# Mutating a minibinder against nicotinamidase 2

The target was nicotinamidase 2 from Lipomycetaceae.

Target sequence: MAQITAQIRPIDLSTSALIVIDMQEHFREIAGCLLPSLIPIIDAFEEHNLPVIFTQHGHVKDADSSQLMKWWGRDNSIARFSPAWHLMSELEAHAPENNPKTFRIENKNRYDAFLNTDLEKILHQLQVDSVVVTGTMTNLCCETTARSAFNRDFYVYFPTDGNATLSTQMHGASILNLRYGFAQITTLDKIHRALSRLP

Starting binder sequence: SSSEEELAALLEKMFQRMMQLYGENDEADDEDDQALLEFLQLEQRVQDGAPDAEQALKRMFEIIGDMEEKVARQ

All structures and binding changes described here were predicted by a computational model, not measured.

## 1. Ala28→Tyr + Asp33→Trp

The Ala28→Tyr + Asp33→Trp mutant was expected to be a weaker binder than its parent, the starting design. In the binder's loop, Ala28 had rested against target Arg179 and hydrogen-bonded to it through the backbone. Tyrosine lost that bond but reached target Ile8 and the backbone of target Ile185. On helix 2, Trp33 lay against target Leu176 and Arg179 but could not replace the aspartate's salt bridge to that arginine. Losing the charge pair may have outweighed the added packing, and neither mutation was kept.

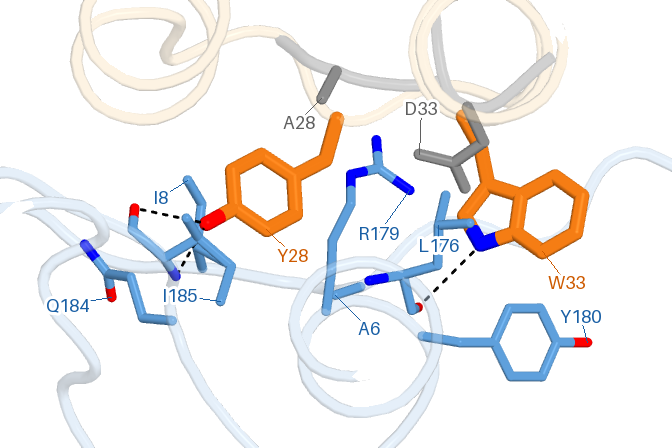
Ala28→Tyr + Asp33→Trp, with old side chains in gray, new ones in orange and target residues, including Ile8, Leu176, Arg179 and Ile185, in blue. Each close-up shows one of several predicted models, with close polar atoms joined by dashes; some don't hold up in repeat predictions, and the text doesn't count them.

## 2. Gln20→Glu + Gln47→Leu

Gln20→Glu + Gln47→Leu was predicted to impair binding. Position 20, on helix 1, only grazed target Thr160 and Thr187 with either side chain. On helix 2, Gln47 had hydrogen-bonded to target Gln169, whereas leucine found no lasting partner. Although the backbone of binder Leu40 gained a bond to that glutamine, the mutant probably suffered from giving up a polar side-chain contact, adding an unpaired charge, or both.

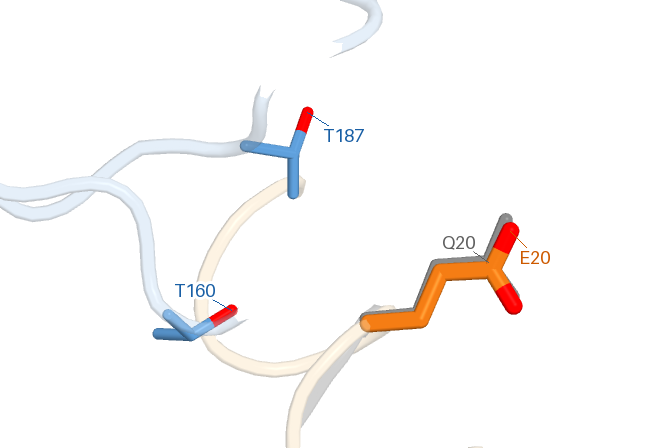
Gln20→Glu beside target Thr160 and Thr187.

## 3. Ala28→Ile + Leu36→Phe

With Ala28→Ile + Leu36→Phe, predicted affinity decreased. Leu36, on helix 2, had touched target Leu176, and the larger ring extended to target Gly172 and Ile175 as well. Ile28 stayed against target Arg179 but lost the backbone hydrogen bond, and binder Gln47 let go of target Gln169. The extra hydrophobic contact apparently did not repay these losses.

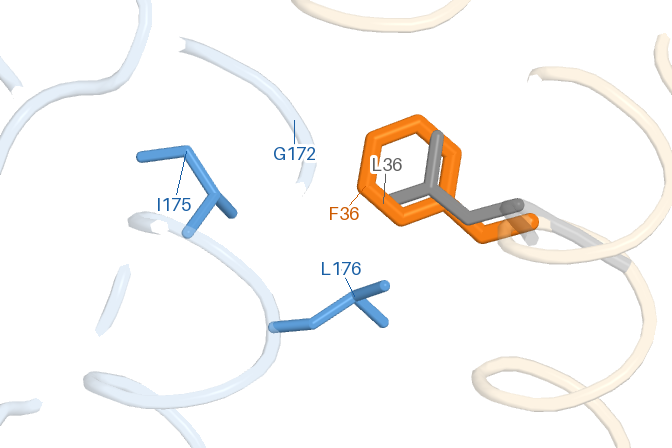
Leu36→Phe with target Gly172, Ile175 and Leu176.

## 4. Ala28→Arg + Leu37→Phe

The predicted effect of Ala28→Arg + Leu37→Phe was negative. Where alanine had packed and hydrogen-bonded, Arg28 placed a positive charge next to target Arg179, making repulsion a likely cause. On helix 2, Phe37 simply took over the leucine's contact with target Leu176. Hydrogen bonds from binder Gly23 to target Lys190 and from binder Gln47 to target Gln169 also disappeared.

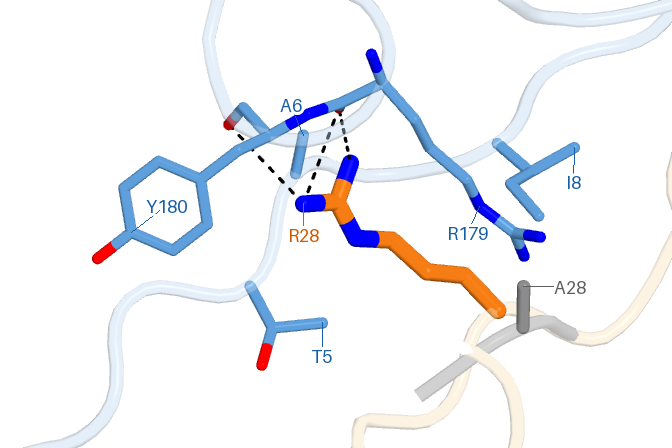
Ala28→Arg near target Ile8, Arg179 and Tyr180.

## 5. Met19→Gln + Asp26→Glu

Met19→Gln + Asp26→Glu was predicted to diminish binding sharply. In the parent, Met19 on helix 1 nestled against target Thr160 and His171, with a backbone hydrogen bond to the threonine, while Asp26 in the loop formed a salt bridge with target Lys190. The mutant could not be placed reliably on the target, so its contacts were unknown. A polar amide may have suited the methionine's site poorly, or the longer acid may have misaligned the salt bridge.

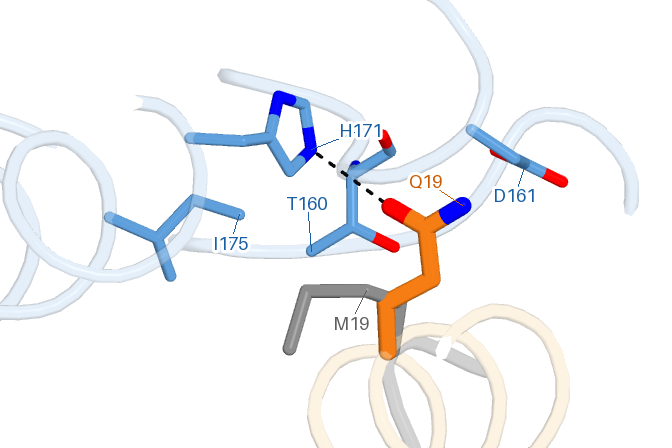
Met19→Gln with target Thr160, Asp161, His171 and Ile175.

## 6. Tyr22→Trp

Tyr22→Trp lowered predicted affinity. From helix 1, the tyrosine had lain across target Ile175, Arg179 and Ile185 and hydrogen-bonded to the arginine. Tryptophan kept the packing and added target Leu176, but that hydrogen bond went, as did the one between binder Gln47 and target Gln169. The bulkier ring may have fitted this patch less comfortably.

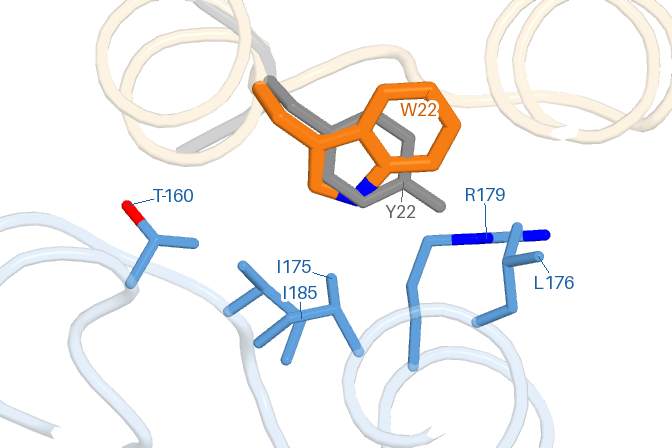
Tyr22→Trp among target Ile175, Leu176, Arg179 and Ile185.

## 7. Leu36→Phe

On its own, Leu36→Phe was predicted to impair binding. The ring again spread beyond target Leu176 to Gly172 and Ile175, but binder Tyr22 lost touch with target Ile185, and binder Ala28 lost its backbone bond to target Arg179. Added bulk here seemed to displace neighboring contacts, which could also have contributed in mutant 3.

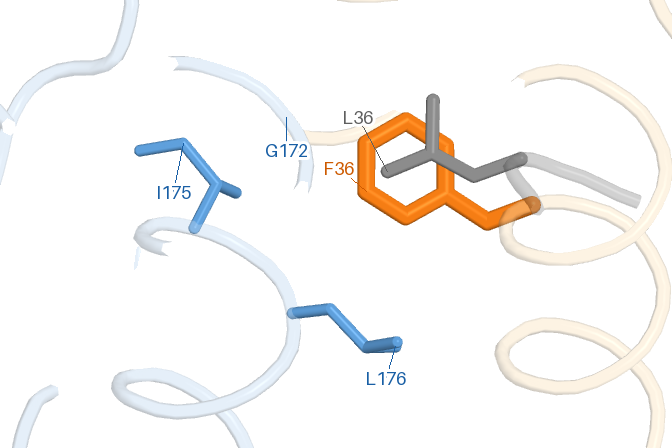
Leu36→Phe facing target Gly172, Ile175 and Leu176.

## 8. Phe15→Tyr + Gly23→Leu

The Phe15→Tyr + Gly23→Leu mutant was expected to be a much weaker binder. Both positions lay on helix 1, where Phe15 had leaned on target Thr168 and His171 and the Gly23 backbone had hydrogen-bonded to target Lys190. No trustworthy bound arrangement emerged for the mutant. Crowding by the leucine and burial of the new hydroxyl were both plausible causes, but they could not be separated.

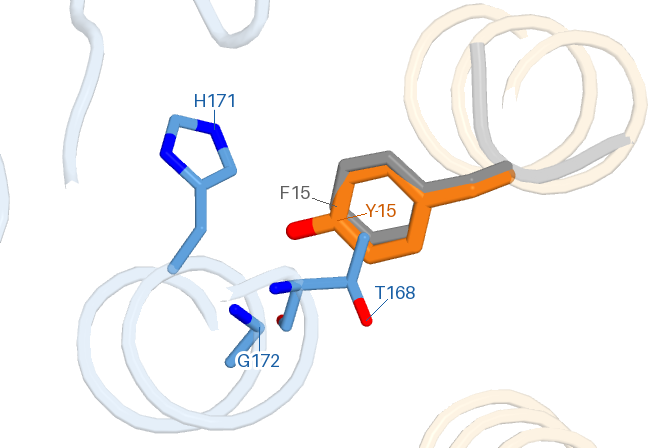
Phe15→Tyr overlaid on the parent's pose, with target Thr168, His171 and Gly172.

## 9. Gly23→Ala

Gly23→Ala had a negative predicted effect. Alanine preserved the backbone bond to target Lys190 and added contact with target Thr186. However, hydrogen bonds from binder Met19 to target Thr160 and from binder Glu43 to target Gln169 were lost. Even a methyl group may have been enough to shift the binder where it approached the target so closely.

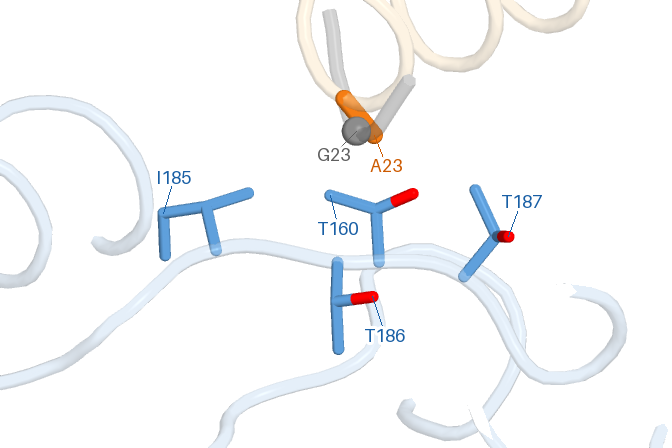
Gly23→Ala next to target Thr160, Ile185, Thr186 and Thr187.

## 10. Met19→Ser + Glu43→Ser

For Met19→Ser + Glu43→Ser, predicted affinity decreased. Ser19 retained the backbone bond to target Thr160 but lacked the methionine's packing against that residue and target His171. On helix 2, Glu43 had hydrogen-bonded to target Thr168 and Gln169, whereas serine scarcely reached the latter. Both replacements were probably too short, and the starting design remained the parent.

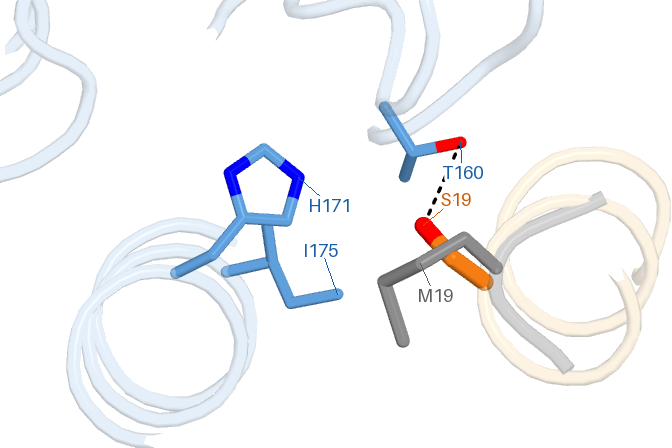
Met19→Ser with target Thr160, His171 and Ile175.

## 11. Phe39→Leu

Phe39→Leu was predicted to improve binding, and this mutant became the parent. Neither side chain at this helix 2 position made sustained contact with the target, so direct contacts did not explain the gain. Elsewhere, binder Gln20 gained a hydrogen bond to target Asp161 and binder Leu40 engaged target Gln169, while binder Gly23 and Gln47 lost their hydrogen bonds. The smaller residue may have let the helices settle differently.

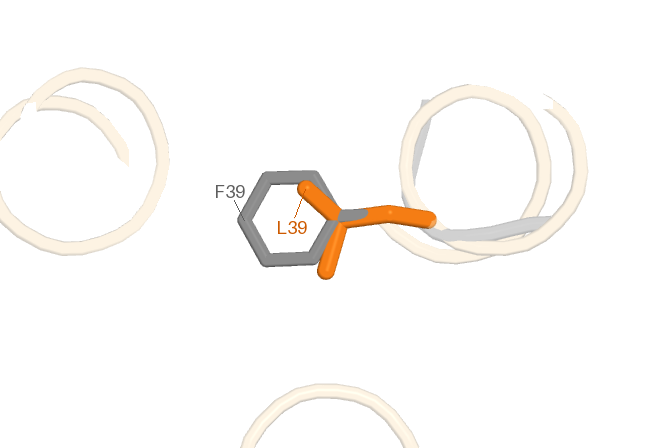
Phe39→Leu, with no target residue near enough to be drawn.

## 12. Gln20→Tyr + Tyr22→Phe

Gln20→Tyr + Tyr22→Phe was predicted to boost binding over the Leu39 parent, and both mutations were carried forward. Tyr20 exchanged the glutamine's bond to target Asp161 for packing against target Thr187 and Asp189 and a hydrogen bond to the latter. A ring tipped with a hydroxyl seemed well suited to that polar surface. Phe22 stayed against target Ile175 and Arg179, without the tyrosine's hydrogen bond or, in this model, its contact with target Ile185.

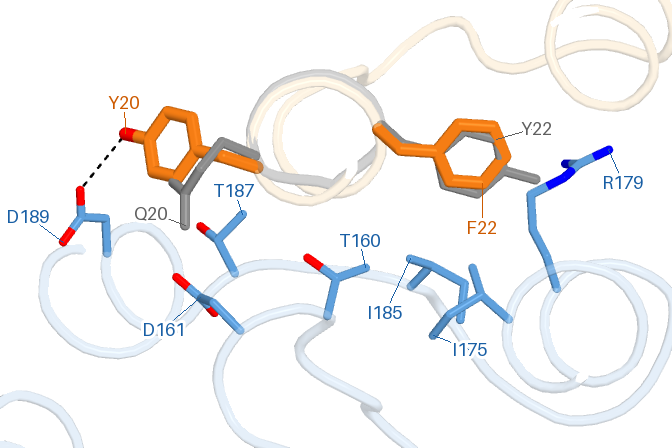
Gln20→Tyr + Tyr22→Phe with target Asp161, Ile175, Arg179, Ile185, Thr187 and Asp189.

## 13. Ala28→Pro + Leu37→Ala

With Ala28→Pro + Leu37→Ala, predicted affinity increased, and the pair joined the parent. Proline kept the alanine's contact with target Arg179 and added target Ile8, perhaps also stiffening the loop. Ala37 gave up most of the leucine's contact with target Leu176. Farther away, binder Phe15 reached target Gly172 and binder Glu43 hydrogen-bonded to target Gln169. Neither mutation was tested alone, so the credit belonged to the pair.

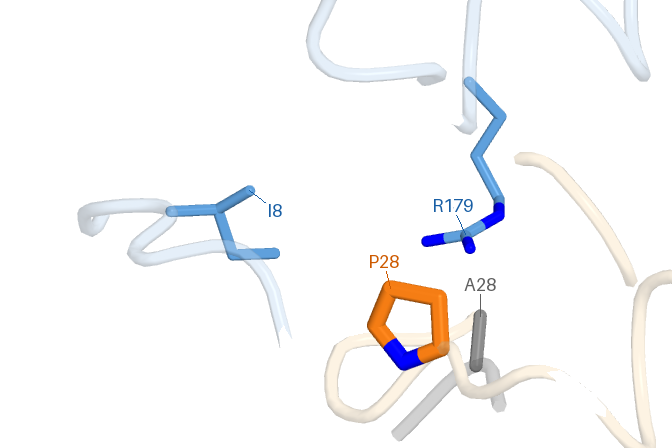
Ala28→Pro beside target Ile8 and Arg179.

## 14. Phe15→Leu + Pro28→Gln

Phe15→Leu + Pro28→Gln was predicted to diminish binding and was not retained. Phe15 had spanned target Thr168, His171 and Gly172, but leucine reached only the threonine. Gln28 stayed on target Arg179 and traded contact with target Ile8 for a hydrogen bond to the backbone of target Ile185. Binder Met19 also stopped packing against target Thr160, and binder Glu43 lost its bond to target Thr168. Poorer packing at either mutated site could have accounted for the decline.

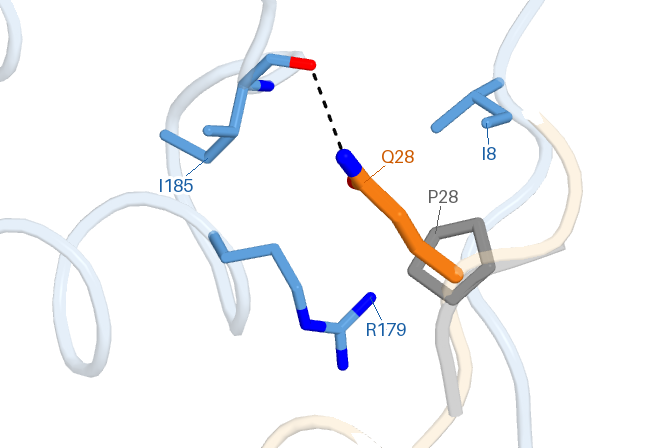
Pro28→Gln with target Ile8, Arg179 and Ile185.

## 15. Phe22→Tyr

Phe22→Tyr left predicted affinity essentially unchanged, so the parent kept phenylalanine. Here both rings lay against target Ile175, Arg179 and Ile185, and tyrosine restored the hydrogen bond to the arginine. That bond evidently added little, perhaps because it only replaced bonds to water. This suggested that Tyr20 had driven the gain in mutant 12, and that size had mattered more than the missing hydroxyl in mutant 6.

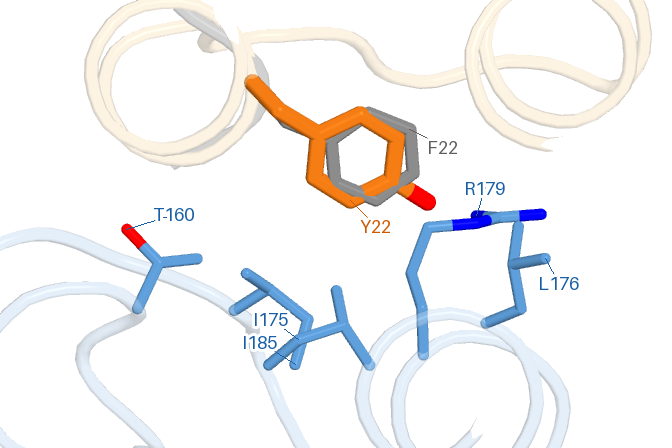
Phe22→Tyr among target Ile175, Leu176, Arg179 and Ile185.

## What the predictions favored

The best design was mutant 13, carrying Gln20→Tyr + Tyr22→Phe + Ala28→Pro + Leu37→Ala + Phe39→Leu. It was expected to be a far stronger binder than the starting design, and its interface was modelled with confidence.

Final binder sequence: SSSEEELAALLEKMFQRMMYLFGENDEPDDEDDQALAELLQLEQRVQDGAPDAEQALKRMFEIIGDMEEKVARQ

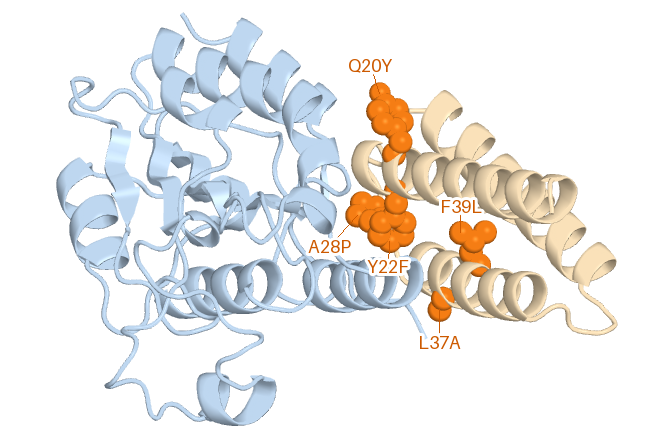
The final complex, with the target in pale blue, the binder in pale orange and side chains that differ from the start as orange spheres.

The predictions favored a nonpolar face against the target helix running from Thr168 to Tyr180. The binder supplied it with Phe15, Met19, Leu36, Leu40 and either phenylalanine or tyrosine at position 22. The best combination also had tyrosine at binder position 20 to reach target Thr187 and Asp189, a compact proline at 28, alanine at 37 and leucine at 39, away from the interface.

Acidic binder residues surrounded this face. Asp33, Asp26 and Glu24 formed salt bridges with target Arg179, Lys190 and Arg193, respectively, and binder Glu43 hydrogen-bonded to target Thr168 and Gln169.

The predictions argued most directly against extra bulk at binder positions 22, 23 and 36, where new contacts came with losses elsewhere. Less certainly, because the evidence came from paired mutations, they disfavored replacing binder Phe15, making Met19 polar, removing the acid at 33 or 43, and placing a positive charge beside target Arg179.